Target: small peptidoglycan-associated lipoprotein, from Bacillaceae

Target sequence: MKSLSFVFVATFLFLTASCNPVNDSDQLELNKDIKQVVFFSDDENYKQEASYYDAIIELKKEYPAEFDKIVVISAANANRYYDLFKVKQFPAILVVHQDQVLANVNGNVTKDQIIEPLSAVLNNE

Starting minibinder: SRTKEILRKMFKEFRELAKDNPELLEEIDRYEKFSLENAADVAPELEQYLKQLKAEAAKESDPKKKAEIAFRYLFKVMKLIVANPVKKANQ

Folding the sequences together gives this model.
């Protein structure tokens, strides 16, 4: 119940990140020089978003530069970016660097299930 | 500022709509603090949301559905604030 969730999320991130490089300038352009936080907000699942906003509030205190550059995408538009992000379940929050997904948390999760994996990838020097 | 005035009006409406839902009231308090501390210049967007919120609330008498309206617009505001971060340390 506790540590298995982290291992499961990390495994999905590794497999997802290895699958899909960015093809084309027509897609969402991210700043490849930084770790980019991307939040997929779904107005149809707003009740699940409380944990995400609670996590964003806390993470912004420790990582203000990354969260000042956060990209927010509506889930209705997410299919245009499937090749880059591989996100199938919403809401979702990702950390992306150099076209690789370093962290991907999605669906109905707790605040800590978001903070822990995102902090792990944002703590790199 | 005008953004903060509109935010205070919206959060007052949220509390009225959610007055019988103590868990939602706790979220409203946390999110108001964050929104006021991190408000970019989004007053036109917030005015539009406030008008829509009042229009929806006026059509509803069921307390449970009123709380659902408050919840939905609360997260529309949070999405707007998060998507438009204050990049300067002006305050």
């Amino acid at each position: 119940m506790k540590s298995l969730s982290f291992v499961f999320v990390a495994t999905f991130l590794f497999l997802t990140a290895s699958c899909n490089p960015v093809n084309d300038s027509d897609q969402l352009e991210l700043n490849k020089d930084i770790k980019q936080v991307v939040f997929f907000s779904d107005d149809e699942n707003y009740k699940q978003e409380a944990s995400y906003y609670d996590a964003i509030i806390e993470l912004k205190k420790e990582y203000p530069a990354e969260f000042d550059k956060i990209v927010v995408i509506s889930a209705a538009n997410a299919n245009r970016y499937y090749d880059l992000f591989k996100v199938k379940q919403f809401p979702a929050i990702l950390v992306v660097h150099q076209d690789q997904v370093l962290a991907n948390v999605n669906g109905n999760v707790t605040k800590d299930q978001i903070i822990e994996p995102l902090s792990a990838v944002l703590n790199n020097e | 500022s005008r953004t903060k005035e509109i935010l205070r009006k919206m959060f007052k409406e949220f509390r009225e709509l959610a007055k019988d839902n103590p868990e939602l009231l706790e979220e409203i308090d946390r999110y108001e603090k964050f929104s006021l501390e991190n408000a970019a210049d989004v007053a036109p967007e917030l005015e539009q949301y406030l008008k829509q919120l009042k229009a929806e609330a006026a059509k509803e008498s069921d307390p449970k559905k009123k709380a659902e309206i408050a919840f939905r617009y609360l997260f529309k505001v949070m999405k707007l604030i998060v998507a438009n971060p204050v990049k300067k340390a002006n305050q």

Every structure and binding outcome here is computed, and none has been checked by experiment.

## Mutant 1: V82K

Is the V82K mutant an improvement over the starting design for binding the target?

Prediction: No, it is a large step backward. In the binder's helix 4, Val82 nestles against the target's Tyr53, Ile56 and Ile70. With lysine there, the binder cannot be placed reliably on the target. A likely reason is the cost of burying a charge in this hydrophobic patch. We keep the starting design.

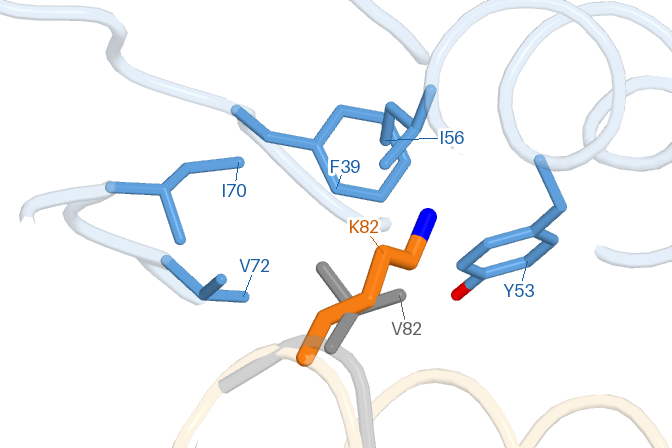
V82K laid onto the earlier pose, with the old side chain gray, the new one orange and target residues, including Tyr53, Ile56 and Ile70, blue. Throughout, dashed lines are the polar contacts of just the one model drawn; only those that persist from model to model count as bonds in the text.

## Mutant 2: F75L, M78W, K79S

How does binding shift, if at all, with F75L, M78W and K79S?

Prediction: It shifts sharply downward. These helix 4 positions originally sit on the target with Phe75 against Tyr46, Ala50 and Tyr53, and Met78 against Tyr53. The binder's Lys79 forms a salt bridge to target Asp43 and a hydrogen bond to Ser74.

The mutant adopts a different pose, where Leu75 meets target Phe39, while Trp78 and Ser79 hydrogen bond to the target backbone at Asp68 and Val72, respectively. These contacts seem a poor substitute, though we cannot blame any one replacement. None is kept.

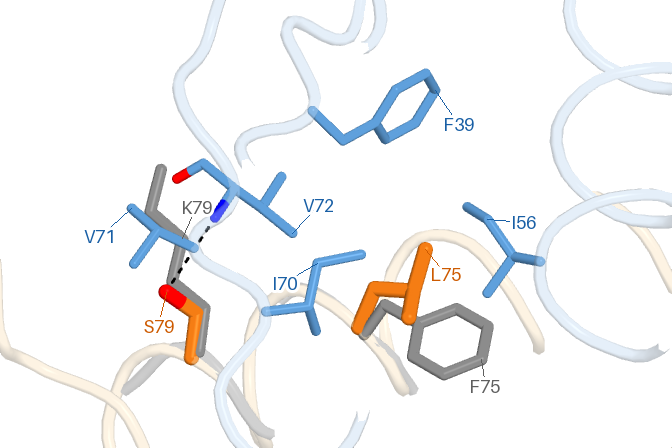
K79S and F75L, with the old binder laid onto the new pose, near target Phe39, Ile70 and Val72.

## Mutant 3: F75K, K79H, V86H

Would F75K, K79H and V86H make a stronger or a weaker candidate?

Prediction: Much weaker, it seems. The pose shifts, and binder Lys75 trades the phenylalanine's packing for a salt bridge with target Glu49 and hydrogen bonds to the backbone of Asp42 and Asp43. Binder His79 hydrogen bonds to target Ser41 and Tyr53 but lacks the bridge to Asp43. Binder Ala83 leaves target Val72, and loop position 86 has no lasting contact either way. The new polar bonds probably cannot repay what is lost, and the starting design stands.

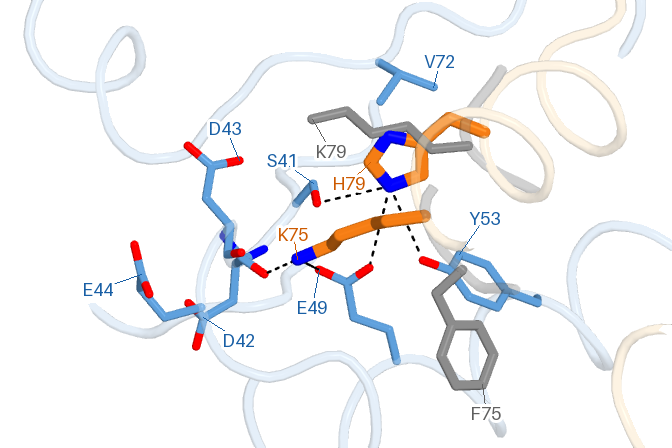
K79H and F75K beside target Ser41, Asp42, Asp43, Glu49 and Tyr53.

## Mutant 4: Y31R

Does binding get worse or better with Y31R?

Prediction: Worse, most likely. Tyr31, in the binder's helix 2, hydrogen bonds to target Asp54 and the Ala50 backbone while lying against Tyr53 and Ile57. Arginine keeps the backbone bond and forms a salt bridge with Asp54, but the packing disappears, as does the bond from binder Lys79 to target Ser74. This suggests that charge pairing cannot stand in for the ring, so Tyr31 stays.

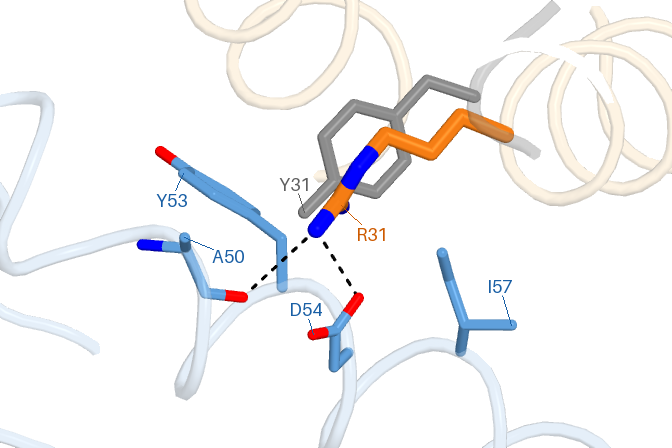
Y31R with target Ala50, Tyr53, Asp54 and Ile57.

## Mutant 5: E27R

Suppose we introduce E27R. What happens to binding?

Prediction: Binding increases. Glu27, a turn before Tyr31 in the binder's helix 2, only grazes target Ala50. Arginine reaches target Asp54 to make a salt bridge, and binder Met78 gains contact with target Ile57. Exchanging a negative charge for a positive one near an aspartate plausibly explains the gain, and this time no ring is sacrificed. This mutant becomes the best design so far.

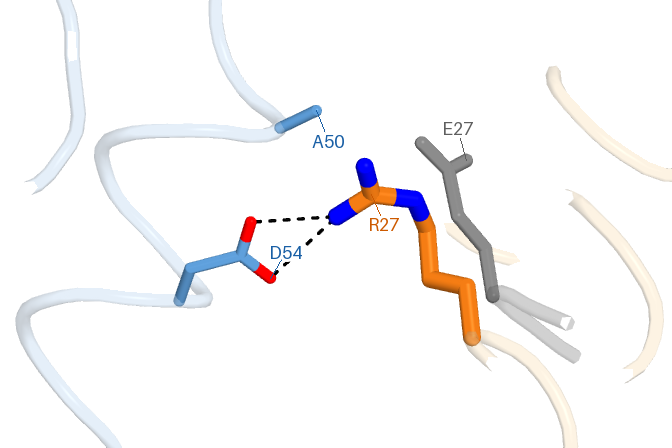
E27R with target Ala50 and Asp54.

## Mutant 6: Y31N, N38D, A83H

Do Y31N, N38D and A83H improve on the best design so far?

Prediction: No, they are a long step backward. Binder Asn31 loses the tyrosine's hydrogen bonds and hardly reaches target Ile57. Further along helix 2, Asp38 loses the hydrogen bond that Asn38 makes to target Lys60. Binder His83 rests on target Val72, as alanine does, but Lys79 loses contacts with target Ser41, Val72 and Ser74. The damage appears spread over both helices, and we keep none of these replacements.

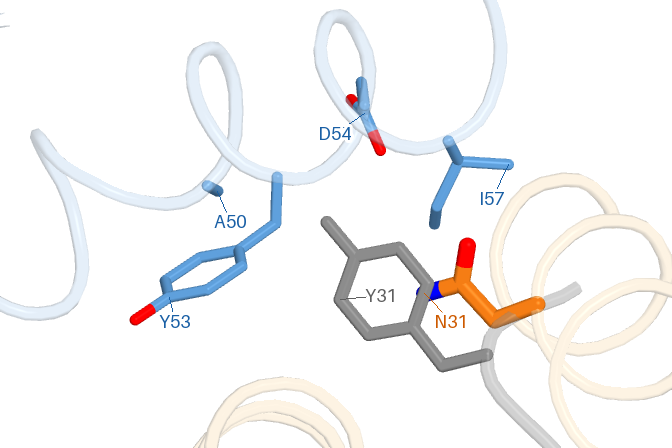
Y31N with target Ala50, Tyr53, Asp54 and Ile57.

## Mutant 7: P85S

Can you tell how binding shifts, if at all, with P85S?

Prediction: It doesn't shift appreciably. Pro85, in the binder's loop beyond helix 4, leans on target Asp68. Serine only brushes that residue and the target's Lys60, Phe67 and Ile70, so the proline's contact appears to contribute little. We retain Pro85.

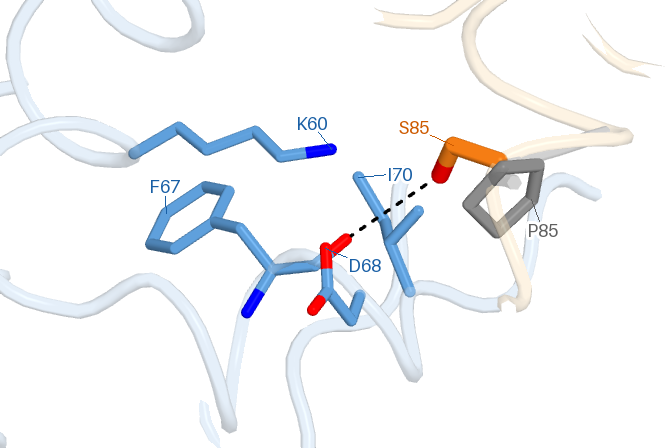
P85S near target Lys60, Phe67, Asp68 and Ile70.

## Mutant 8: F75L, K79T, V82Y

Is a mutant with F75L, K79T and V82Y a stronger or a weaker candidate?

Prediction: Weaker, it seems. Binder Leu75 holds target Tyr46 and Ala50 but loses Tyr53. Binder Thr79 hydrogen bonds to that tyrosine, giving up the lysine's links to target Ser41, Asp43 and Ser74. Binder Tyr82 keeps the valine's hydrophobic partners. Elsewhere on the binder, Phe71 gains target Ala50 and Pro85 leaves target Asp68. Losing the lysine's network is a plausible cause, though it is not isolated here. The design with E27R alone remains the best so far.

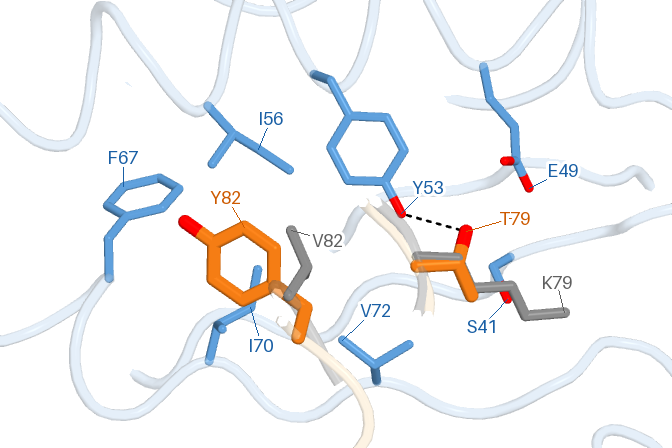
V82Y and K79T, with the old binder laid onto the new pose, near target Ser41, Tyr53, Ile56 and Ile70.

## Mutant 9: Y31L, F75E, K79M

With Y31L, F75E and K79M, does binding get worse or better?

Prediction: Far worse, most likely. No reliable pose emerges, so we can only reason from chemistry. On the binder, Leu31 lacks the tyrosine's hydroxyl, Met79 cannot form a salt bridge, and Glu75 brings a negative charge toward an already acidic stretch of the target. Any of these could contribute, and none is carried forward.

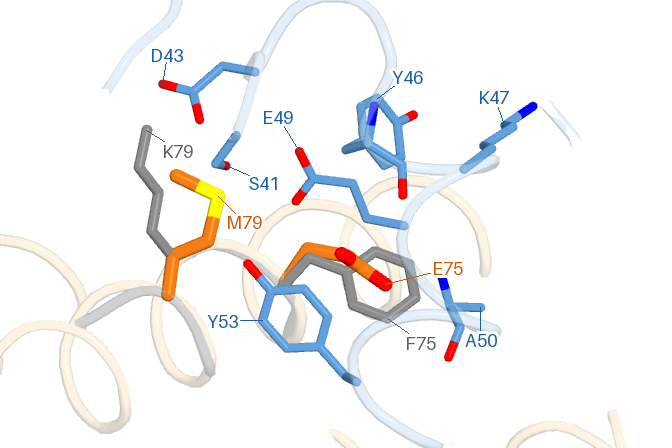
K79M and F75E laid onto the earlier pose, near target Asp43, Tyr46, Glu49 and Tyr53.

## Mutant 10: E32R, R72K, F75I

Now take E32R, R72K and F75I together. What happens to binding?

Prediction: Binding increases. Binder Ile75 keeps the phenylalanine's contacts with target Tyr46, Ala50 and Tyr53 and adds Glu49. Nearby in helix 4, Lys72 lies against target Tyr46 just as arginine does, while position 32 in helix 2 has no persistent contact before or after. The binder's Arg27 and Phe71 also settle against target Ala50, and its Tyr31 against target Asp54.

The smaller isoleucine may let both helices seat more snugly, but the credit belongs to the set. All three replacements join E27R in the best design so far.

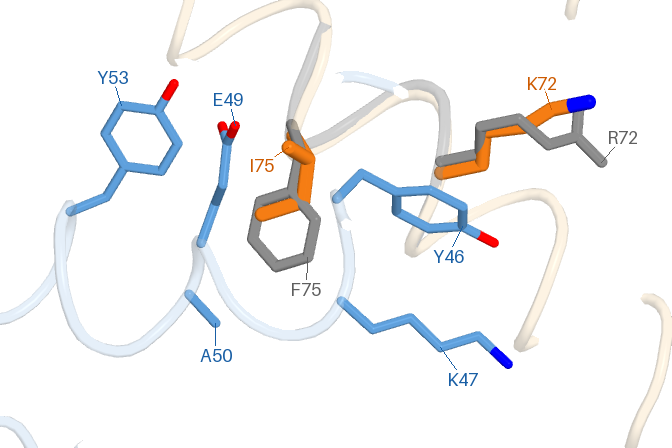
F75I and R72K with target Tyr46, Glu49, Ala50 and Tyr53.

## Mutant 11: A83G

Is A83G an improvement over the best design so far?

Prediction: No, it is on par. Ala83, in the binder's helix 4, touches target Val72, and glycine nearly loses that contact. The methyl group seems dispensable, but removing it brings no gain, so Ala83 stays.

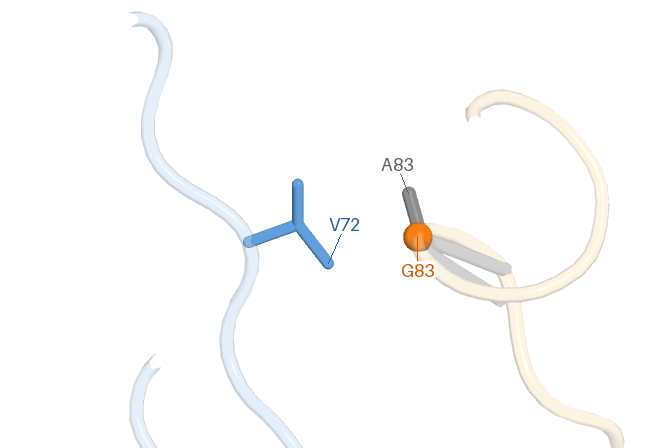
A83G beside target Val72.

## Mutant 12: A40V

Which way does binding shift, if at all, with A40V?

Prediction: It stays about level. Position 40 lies in a binder loop, where neither alanine nor valine consistently meets the target. The added hydrophobic surface presumably has no partner across the interface. We keep Ala40.

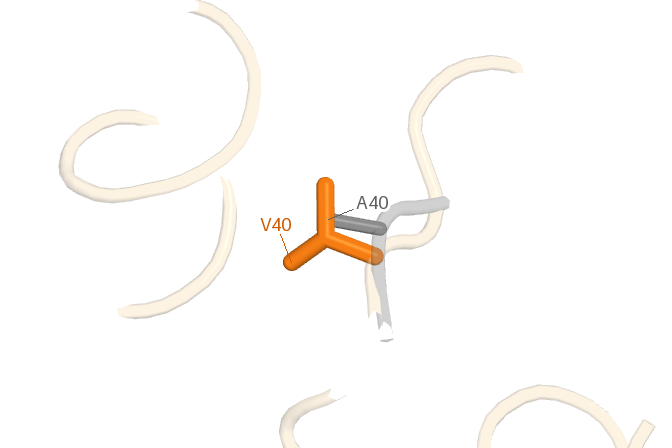
A40V, with no target residue close enough to be drawn.

## Mutant 13: D20N

Would D20N give a stronger or a weaker candidate?

Prediction: Neither; it seems equivalent. This binder loop position has no regular contact with the target as aspartate or asparagine, so the charge is probably too remote to matter. Asp20 remains.

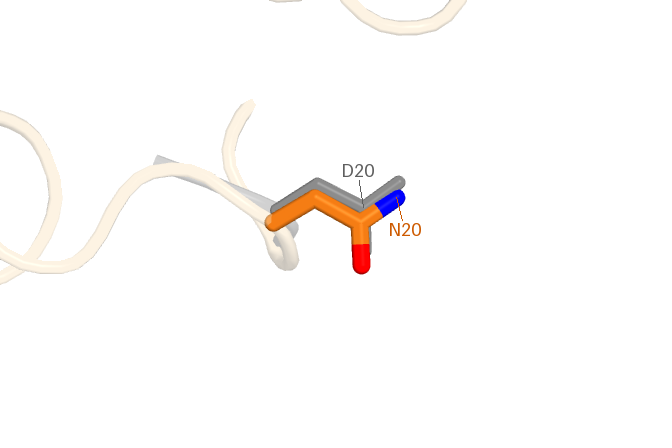
D20N, with no target residue near enough to appear.

## Mutant 14: F71E, I75R, K79T

Can you tell whether binding gets worse or better with F71E, I75R and K79T?

Prediction: Worse, most likely. In the binder's helix 4, Phe71 covers target Lys47 and Ala50, whereas Glu71 only skims Tyr46 and Lys47. Binder Arg75 forms salt bridges with target Asp43 and Glu49 but abandons Ala50 and Tyr53. Binder Thr79 swaps the lysine's network for hydrogen bonding to target Tyr53.

The binder's Glu68 and Lys76 gain bridges to target Lys47 and Asp43, respectively, while its Arg27 loses the bridge to Asp54. The new charge pairs apparently do not make up for the lost packing and bonds. We keep none of these replacements.

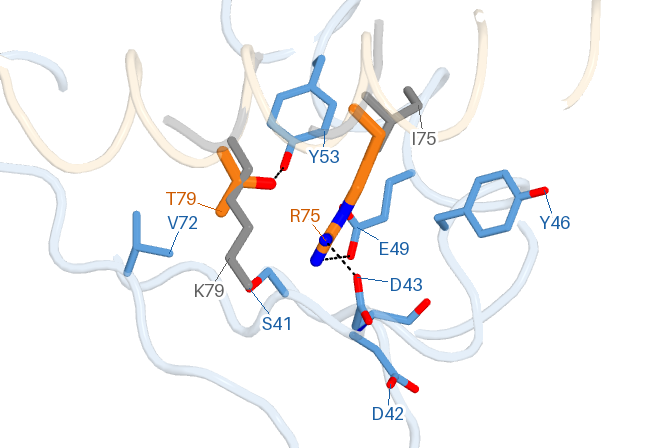
I75R and K79T with target Ser41, Asp43, Tyr46, Glu49 and Tyr53.

## Mutant 15: Y31I, M78V, A83L

What happens to binding if we introduce Y31I, M78V and A83L?

Prediction: Binding decreases steeply. Binder Ile31 retains only a faint touch on target Ile57, with none of the tyrosine's hydrogen bonds. Binder Val78 keeps target Tyr53 but loses Ile57, and Leu83 still meets target Val72. Binder Arg27 comes off target Ala50, while Lys79 moves its packing from target Ser41 to Tyr53. Given Y31R, losing the tyrosine is the leading suspect, although the other replacements may contribute. The best design so far is unchanged.

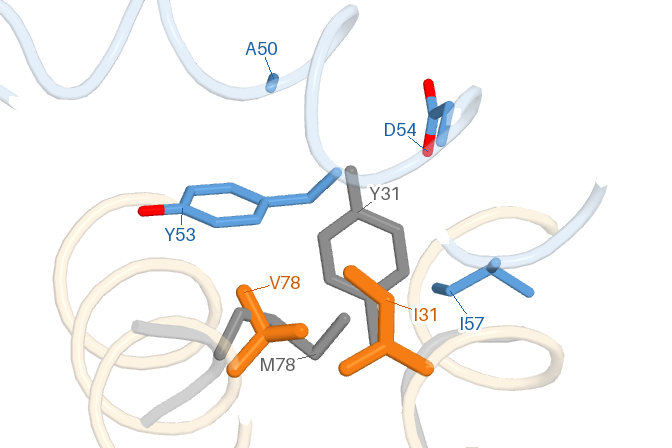
Y31I and M78V with target Ala50, Tyr53, Asp54 and Ile57.

## Mutant 16: I75L

Does I75L improve on the best design so far?

Prediction: No, it is about on par. Binder Leu75 preserves the packing against target Tyr46, Ala50 and Tyr53. It loses Glu49, and binder Arg27 slips from target Ala50, apparently at little cost. Leucine's adequacy here hints that the earlier F75L mutants suffer from their accompanying replacements, though their backgrounds differ. We keep Ile75.

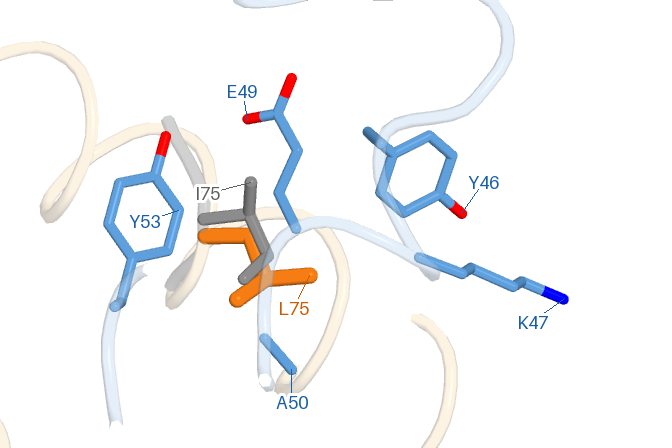
I75L with target Tyr46, Glu49, Ala50 and Tyr53.

## What does this target want from a binder?

The best design overall is mutant 10, carrying E27R, E32R, R72K and F75I. It is predicted to bind far better than the start, and its interface is modelled with confidence.

Its sequence: SRTKEILRKMFKEFRELAKDNPELLERIDRYRKFSLENAADVAPELEQYLKQLKAEAAKESDPKKKAEIAFKYLIKVMKLIVANPVKKANQ

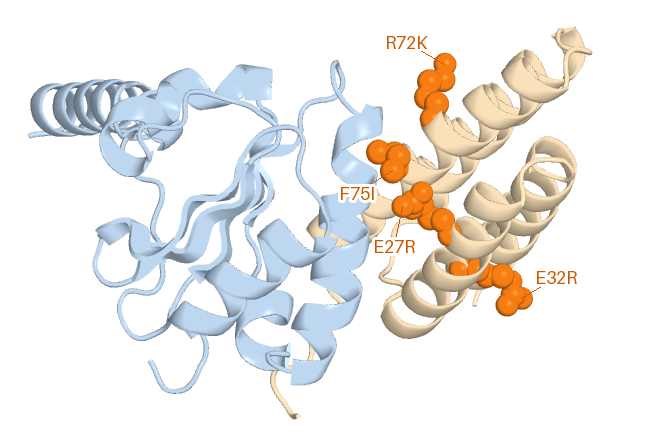
The whole final complex, with the target pale blue, the binder pale orange and side chains that differ from the start as orange spheres.

The predictions favor two binder helices covering the target's Tyr46, Ala50, Tyr53, Ile56 and Ile57, with positive charges facing Asp43 and Asp54. In binder helix 2, they favor tyrosine at 31, which combines packing with hydrogen bonding, and arginine at 27, which joins Arg30 in pairing with target Asp54. The binder's Phe34 and Asn38 extend this face to target Lys60.

In binder helix 4, they favor isoleucine or leucine at 75 and a hydrophobic residue such as valine at 82, supported by Phe71 and Met78. Lysine at 79 appears well suited to the target's Ser41, Asp43 and Ser74, though it is only ever replaced alongside other residues. The replacements tried alone at binder positions 20, 40, 83 and 85 make little predicted difference.

The predictions argue against losing the binder's Tyr31 or Lys79 and against burying lysine at 82. Every combination with a charge at 75 also fares worse. A new salt bridge is favored where it adds to the existing packing and leaves that packing intact.